# A nanobody against a RelE/ParE toxin

A tyrosine, set in a helix among threonines, leucines and charged residues, is the landmark of this site on a bacterial RelE/ParE family toxin from a type II toxin-antitoxin system. All structures and binding outcomes here were computed from models, not measured.

Target: MFRCTEIGTIGCQGRDCVTGKIVRVLFYRTANGREPVKEWLLSLSKDDRSLIGTDLKTVEYGWPLGMPLVRGFSGKANSDLWEVRSDLSGGRIARVIFTMFRGDMVLLNGFIKKTQRTPDQELKKARDRKKDLV

Starting nanobody: QVQLVESGGGLVQVGGSLRLSCVVSGSIPSHYNMGWYRQAPGKRREMVADIMGRGRKLYAGSVKGRFTISRDNAKKTSYLQMNNVKPEDTGVYYCRLISLDLYWGQGTQVTVSS

Predicted complex (target, then binder):
């Protein structure tokens, strides 16, 4: 099924030409074949999952993006890490930390907190998982 | 399915203002993000502004401070208020809705004249 508008599809080449995606979302997989971010998303309420999924899809079609939707991290240890920030009910903010790998958006860690700062342990988890790619 | 209809395009003088509207109809998802993109002749389509379902707004650097995106969920409408327009704002402006799928409108022409 062709989803691109006739006006916006001229010169559409390569990956996702039919859908207009800039990047694809992939889930990080552990050595045991688990996909922790996918499992986390499936554990959420339908509304929370839908809000986060809509924002992730917005990044798929609009990458690169910045604040307030997408944030990068400072420091060489956090090179090539970003997070998608989704507003949920009750003042909660979902964060999905990702990296770009071979032209795709690989989701490394997901969590929900009311605070604005990303906890160091969540960043460390994403860094460790990034090292597993390749 | 979802349909998007843009309106409000036309000719505007440099420094002037114009308001674009995008009305959403059809099988509208419960959560969706809206956006405005534009394409000048010979150039790629570029993001102008996005508005998330819960109100966060995102702007291209070239329009920040001049353009304002908004949405009226009861009317299922997104607006792009274009103030202090410049010649480089000339192009076809497309409304975009994103949820499970991506939908584009047909586009509305904006021409900035001196």
């Amino acid at each position: 099924m062709f989803r691109c508008t006739e006006i916006g599809t001229i010169g559409c080449q390569g990956r996702d030409c039919v859908t207009g995606k800039i990047v694809r979302v992939l889930f990080y997989r552990t050595a045991n074949g688990r996909e922790p971010v996918k499992e986390w998303l499936l554990s959420l309420s339908k509304d929370d999952r839908s809000l986060i999924g809509t924002d992730l899809k917005t990044v798929e079609y609009g990458w690169p993006l910045g604040m307030p939707l997408v944030r990068g991290f400072s420091g060489k240890a956090n090179s090539d890490l970003w997070e998608v920030r989704s507003d949920l009910s009750g003042g909660r903010i979902a964060r999905v930390i990702f990296t770009m790998f071979r032209g795709d958006m690989v989701l490394l860690n997901g969590f929900i907190k009311k605070t604005q700062r990303t906890p160091d342990q969540e960043l460390k988890k994403a860094r460790d998982r990034k090292k597993d790619l390749v | 399915q979802v349909q998007l209809v843009e309106s409000g395009g036309g000719l505007v003088q440099v420094g002037g203002s114009l308001r674009l509207s995008c009305v959403v109809s059809g099988s509208i998802p419960s959560h969706y993000n809206m956006g405005w993109y534009r394409q000048a002749p010979g150039k790629r389509r570029e993001m102008v502004a996005d508005i998330m379902g819960r109100g966060r707004k995102l702007y291209a650097g070239s329009v920040k401070g001049r353009f304002t995106i908004s949405r009226d969920n009861a009317k299922k409408t997104s607006y792009l208020q274009m103030n202090n327009v410049k010649p480089e704002d000339t192009g076809v402006y497309y409304c975009r809705l994103i949820s499970l799928d991506l939908y584009w409108g047909q586009g509305t022409q904006v021409t900035v004249s001196s």

Numbering is sequential along each chain, with no antibody scheme. Each variant carried replacements made in the incumbent, the best nanobody so far.

## 1. Leu58Met, Ile98Leu, Leu100Thr and Leu102Ile

This variant was predicted to be a weaker binder than the starting design. Met58 added contact with target Leu69, while Leu98 exchanged target Tyr61 for Thr54. Thr100 kept the backbone hydrogen bond to target Lys57, and Ile102 stayed against Tyr61. The binder also shifted, and no single replacement could be blamed.

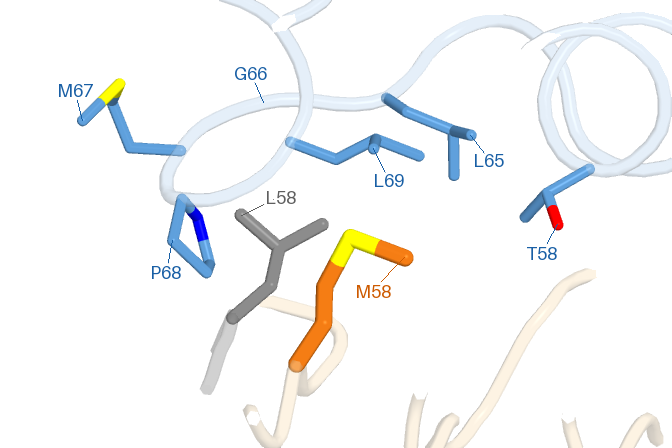
Leu58Met beside target Leu65, Pro68 and Leu69, with the old side chain gray, the new orange and target residues blue. Dashes in these pictures mark polar contacts in a single prediction; the text counts only contacts that most of the models share.

## 2. Arg54Ser and Leu58Phe

After these replacements, the binder showed a large loss in predicted affinity. Arg54 had lain against target Asp87 and Leu88, and Leu58 against target Leu65 and Pro68. The variant could not be placed reliably, so serine's short reach and phenylalanine's bulk remained only possible explanations.

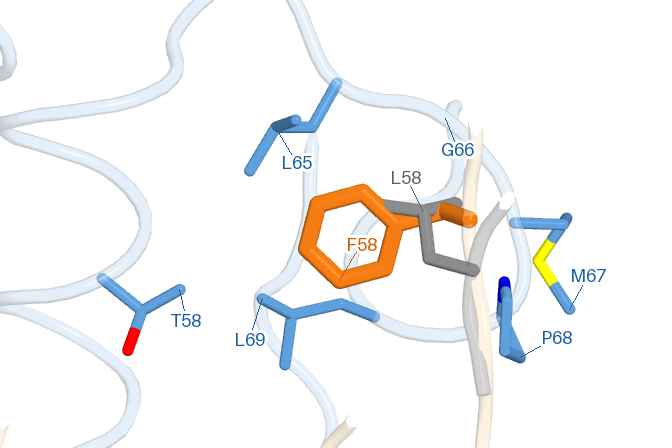
Leu58Phe near target Leu65, Pro68 and Leu69.

## 3. His31Phe, Met52Leu, Arg54Leu and Ser99Asp

Carrying these replacements, the binder formed a stronger modelled interaction and became the incumbent. Phe31 kept target Leu51 and added Asp47, while Leu54 reached target Leu51 as well as Asp87 and Leu88. Leu52 still met target Leu69, and Asp99 remained peripheral.

Better nonpolar cover for target Leu51, from CDR1 and CDR2 together, plausibly outweighed the packing lost elsewhere as the binder moved, though no replacement was tested alone.

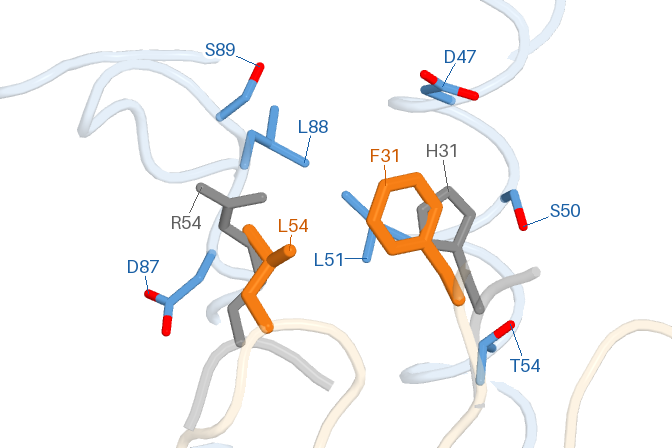
Arg54Leu and His31Phe with target Asp47, Leu51, Asp87 and Leu88.

## 4. Asn33Ile and Asp50Pro

According to the prediction, this variant bound far worse than the incumbent. Asn33 had hydrogen-bonded to target Asp55 and Thr58, which an isoleucine side chain cannot do. Binder Asp50 had only grazed target Thr58, but proline might have distorted the backbone. No dependable complex emerged to separate these possibilities.

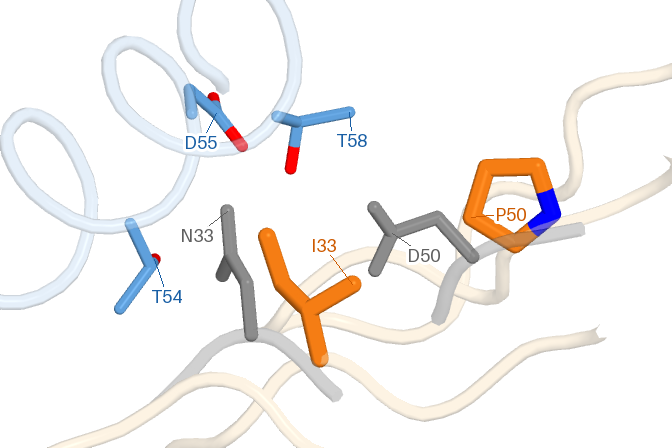
Asn33Ile and Asp50Pro near target Thr54, Asp55 and Thr58.

## 5. Asn33Leu and Leu58Tyr

This pair greatly weakened predicted affinity and left the binder's position uncertain. Leucine is about the size of asparagine but lacks the amide that bonded to target Asp55 and Thr58. Tyrosine may also have been too large for the patch at target Pro68 and Leu69.

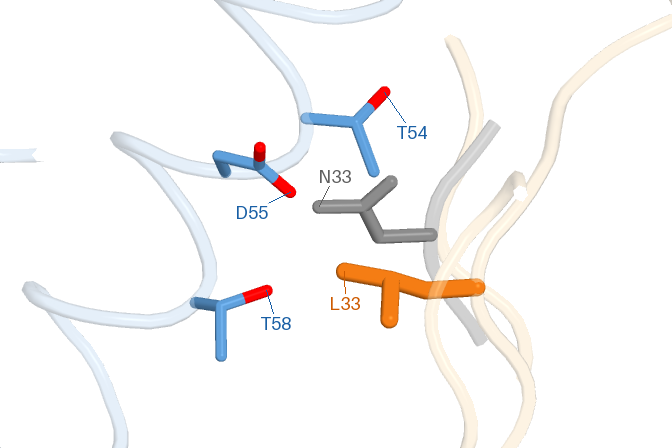
Asn33Leu beside target Thr54, Asp55 and Thr58.

## 6. Phe31Ile and Leu100Glu

This variant was a stronger predicted binder and became the incumbent. Ile31 added target Ser50 to its contacts with Asp47 and Leu51. Glu100 kept the hydrogen bond to target Lys57, a backbone interaction that different side chains can preserve. As the binder shifted, Asn33 gained hydrogen bonds to target Thr54, suggesting a closer fit along the helix.

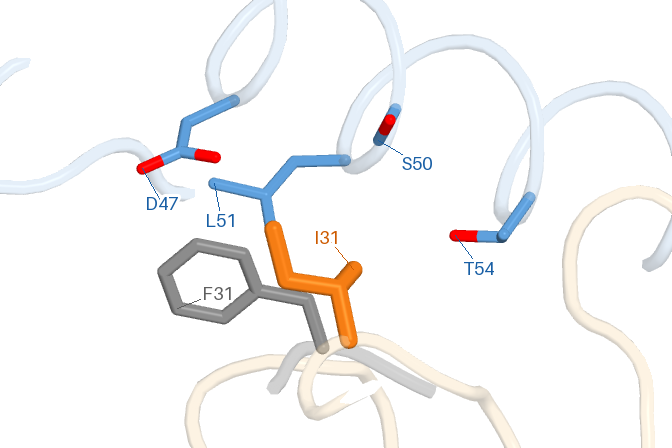
Phe31Ile with target Asp47, Ser50 and Leu51.

## 7. Met34Leu and Asp101Pro

After these replacements, computed affinity fell sharply, and no reliable arrangement was found. Met34 had made no steady target contact and Asp101 had only brushed target Lys57, so the contacts did not explain the loss. Altered internal packing or a proline-constrained CDR3 might have been responsible.

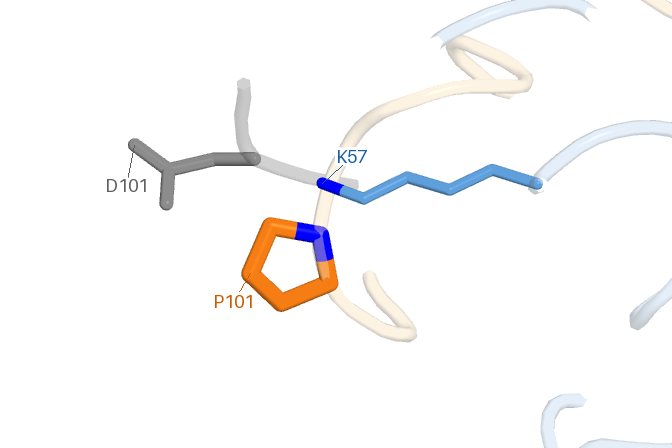
Asp101Pro near target Lys57, with the variant laid onto the incumbent's pose.

## 8. Leu54Ile and Arg96Lys

With this pair, the modelled interaction was far weaker than the incumbent's. Leu54 had rested against target Leu51, Asp87 and Leu88, whereas Arg96 had scarcely reached target Thr58. Both replacements were chemically conservative, and without a trustworthy complex the size of the loss went unexplained.

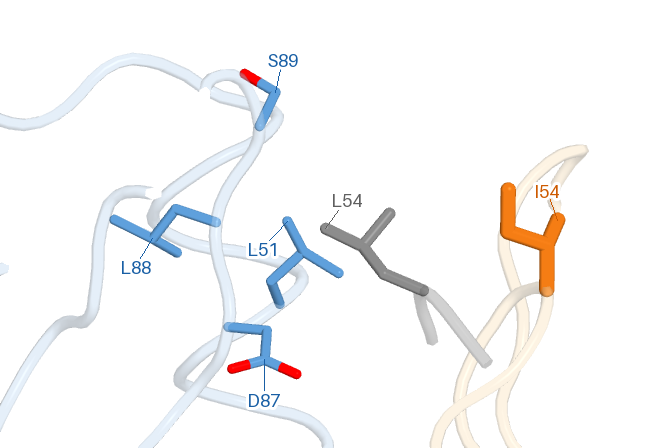
Leu54Ile near target Leu51, Asp87 and Leu88, overlaid on the incumbent's pose.

## 9. Asn33Thr and Leu58Asp

The prediction had this variant binding far worse, with no settled orientation. Threonine, though polar, may have been too short to reproduce Asn33's bonds to target Thr54, Asp55 and Thr58. Aspartate put a charge where leucine had met the nonpolar target residues Pro68 and Leu69, probably a further cost.

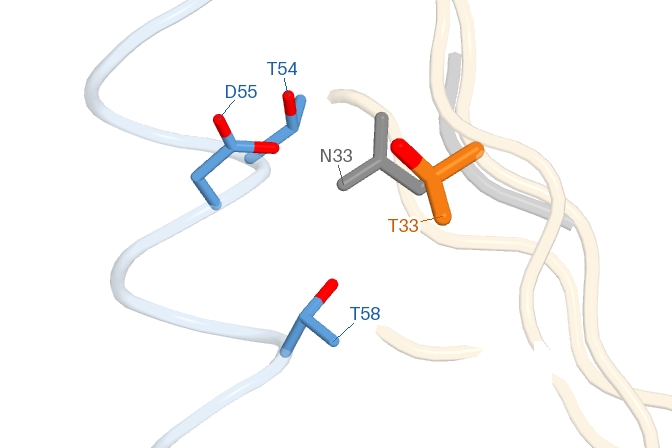
Asn33Thr near target Thr54, Asp55 and Thr58, overlaid on the incumbent's pose.

## 10. Arg56Ser and Leu102Phe

These replacements severely weakened predicted affinity. Arg56 had lain against target Pro68 and formed a salt bridge with Asp87; Ser56 offered only a hydrogen bond to Asp87. Phe102 kept target Tyr61 and added Cys17, but the binder moved, and its Asn33, Leu58 and Ile98 each gave up some contact. The larger ring evidently did not offset these losses.

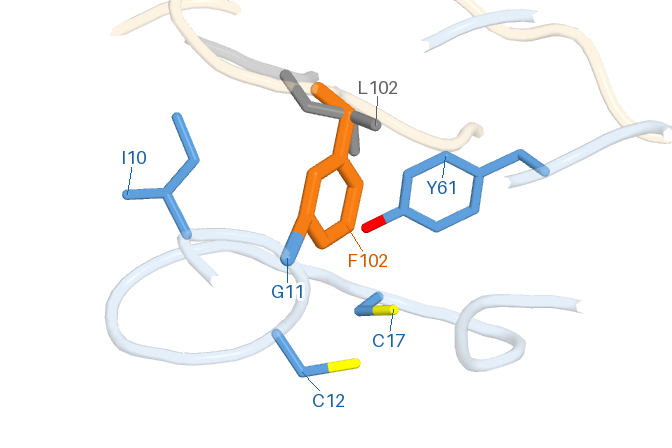
Leu102Phe beside target Cys17 and Tyr61.

## 11. Asn33His, Leu54Ile, Lys57Leu and Arg96Lys

This variant was a much weaker predicted binder than the incumbent. His33 still bonded to target Asp55 and Thr58 but no longer to Thr54, and Ile31 lost target Ser50. Ile54 kept leucine's partners, while Leu57 and Lys96 stayed marginal. These modest differences hardly accounted for so large a drop: similar contacts need not mean similar predicted affinity.

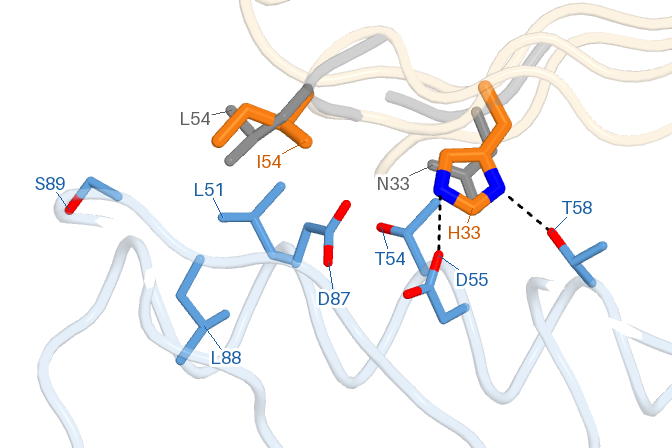
Asn33His and Leu54Ile with target Leu51, Thr54, Asp55, Thr58 and Asp87.

## 12. Arg96His and Leu102Ile

After these replacements, the binder gained predicted affinity, and both were carried forward. His96 made no steady target contact, and Ile102 met target Tyr61 as leucine had. The new contacts arose elsewhere: framework Trp104 settled against target Tyr61, and Arg56 bonded to the backbone of target Pro68. The benefit was therefore probably indirect, and could not be assigned to either replacement alone.

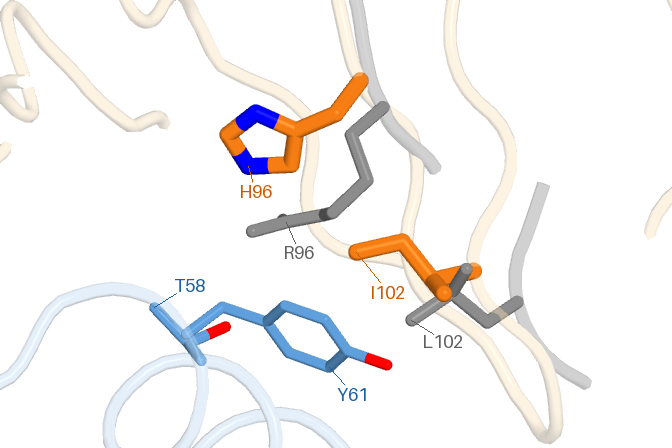
Leu102Ile and Arg96His near target Thr58 and Tyr61.

## 13. Leu54Arg and Ile102Phe

Carrying this pair, the binder formed a weaker modelled interaction than the new incumbent. Arg54 kept leucine's partners and added target Ser89, and Phe102 still touched target Tyr61. However, the binder shifted, Trp104 left that tyrosine, and framework Tyr37 lost its bond to the tyrosine's backbone. Asn33 likewise lost its bond to the backbone of target Thr54. Longer or bulkier side chains may have unseated their neighbours.

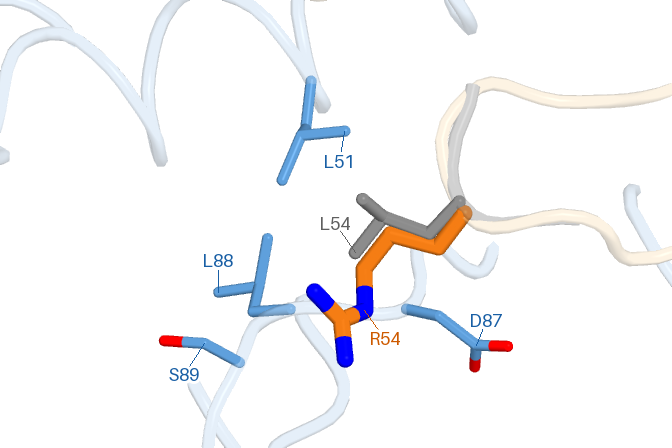
Leu54Arg with target Leu51, Asp87, Leu88 and Ser89.

## 14. Asn33Asp and Leu58Val

By prediction, this variant bound far worse and could not be positioned with confidence. Aspartate resembles asparagine in shape, but it lacks the donor group and might have been repelled by target Asp55. Valine also offered less reach toward target Pro68 and Leu69.

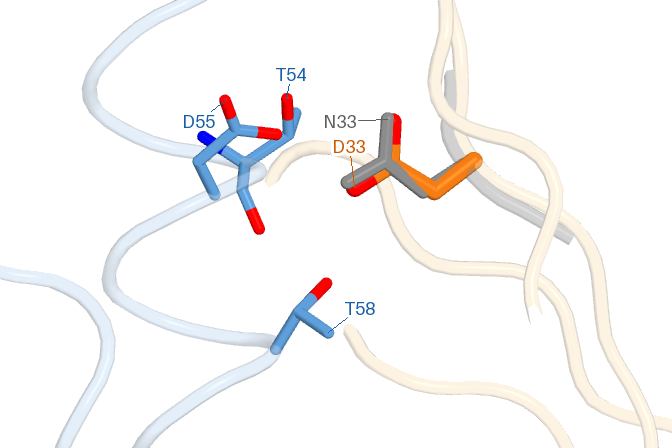
Asn33Asp near target Thr54, Asp55 and Thr58, overlaid on the incumbent's pose.

## 15. Leu54Asn and Glu100Gly

These replacements lowered computed affinity. Asn54 traded packing against target Leu51, Asp87 and Leu88 for a hydrogen bond to Asp87, apparently a poor exchange. Gly100 lost the backbone bond to target Lys57, perhaps because glycine loosened the loop, and Asn33 lost its bond to the backbone of target Thr54.

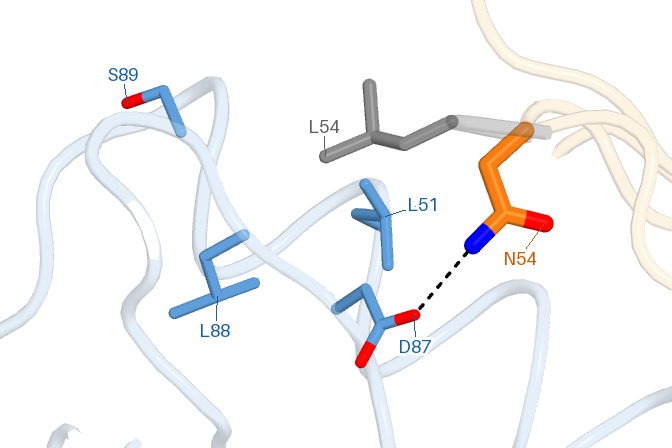
Leu54Asn beside target Leu51, Asp87 and Leu88.

## 16. Ile98Gly and Asp101Asn

This variant was predicted to be a far weaker binder. Ile98 had covered target Thr54, Lys57 and Thr58, whereas glycine only skimmed Thr54, probably leaving a gap. In the shifted complex, Asn101 reached target Gln13 and Ile102 reached target Lys57, but Tyr37 lost its bonds to the backbone of target Tyr61 and Gly62.

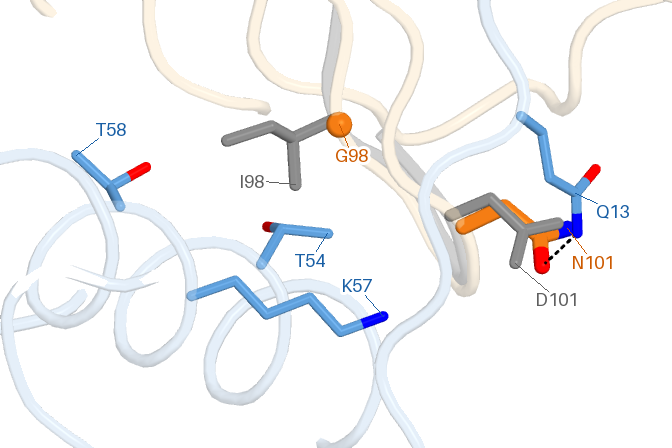
Ile98Gly and Asp101Asn with target Gln13, Thr54, Lys57 and Thr58.

## 17. Ile31Thr, Asn33Ser, Leu58Val and Asp99Gln

After these replacements, the binder showed a loss in predicted affinity. Thr31 no longer reached target Asp47, Ser33 made none of asparagine's hydrogen bonds, and Val58 lost target Leu69. Gln99 remained at the fringe. Together, the smaller side chains seemed to have thinned the interface.

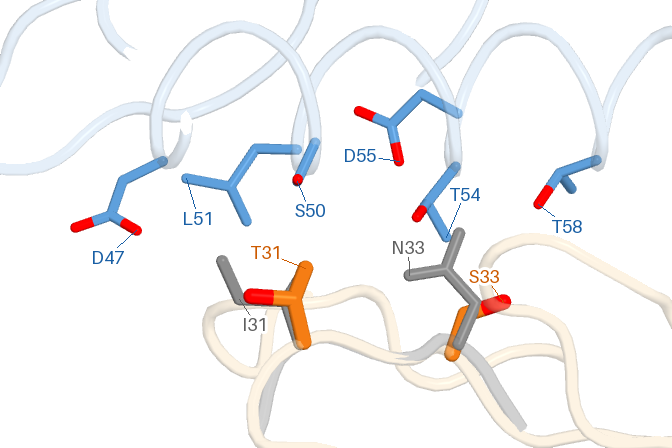
Ile31Thr and Asn33Ser with target Asp47, Leu51, Thr54, Asp55 and Thr58.

## What this target wants from a binder

The best design was variant 12, predicted to bind far better than the start. It carried His31Ile, Met52Leu, Arg54Leu, Arg96His, Ser99Asp, Leu100Glu and Leu102Ile, and its interface was modelled with confidence.

Final nanobody: QVQLVESGGGLVQVGGSLRLSCVVSGSIPSIYNMGWYRQAPGKRREMVADILGLGRKLYAGSVKGRFTISRDNAKKTSYLQMNNVKPEDTGVYYCHLIDEDIYWGQGTQVTVSS

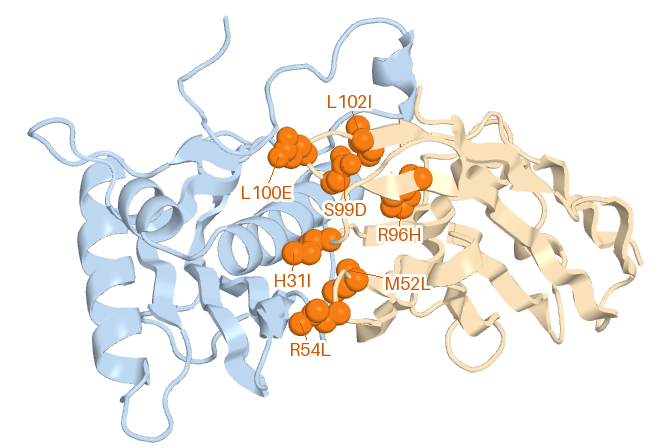
The final complex, with the target pale blue, the binder pale orange and side chains differing from the start as orange spheres.

The predictions favored a polar anchor surrounded by aliphatic packing. The anchor was Asn33, bonded to target Thr54, Asp55 and Thr58; every variant that replaced it fared worse. Around it, Ile31 and Leu54 covered target Leu51, Ile98 lay along the helix, and Leu58 met target Pro68 and Leu69. Arg56 supplied a positive charge for target Asp87, and Glu100 held a backbone bond to target Lys57.

The framework contributed too. Target Tyr61 was flanked by binder Ile102, Trp104 and Tyr37, while Tyr37 and Arg45 bonded to its backbone.

The predictions disfavored variants with proline at binder position 50 or 101, glycine at 98 or 100, phenylalanine at 102, serine at 56, or a departure from leucine at 54 or 58. Because replacements always came in groups, each of these preferences remained an inference.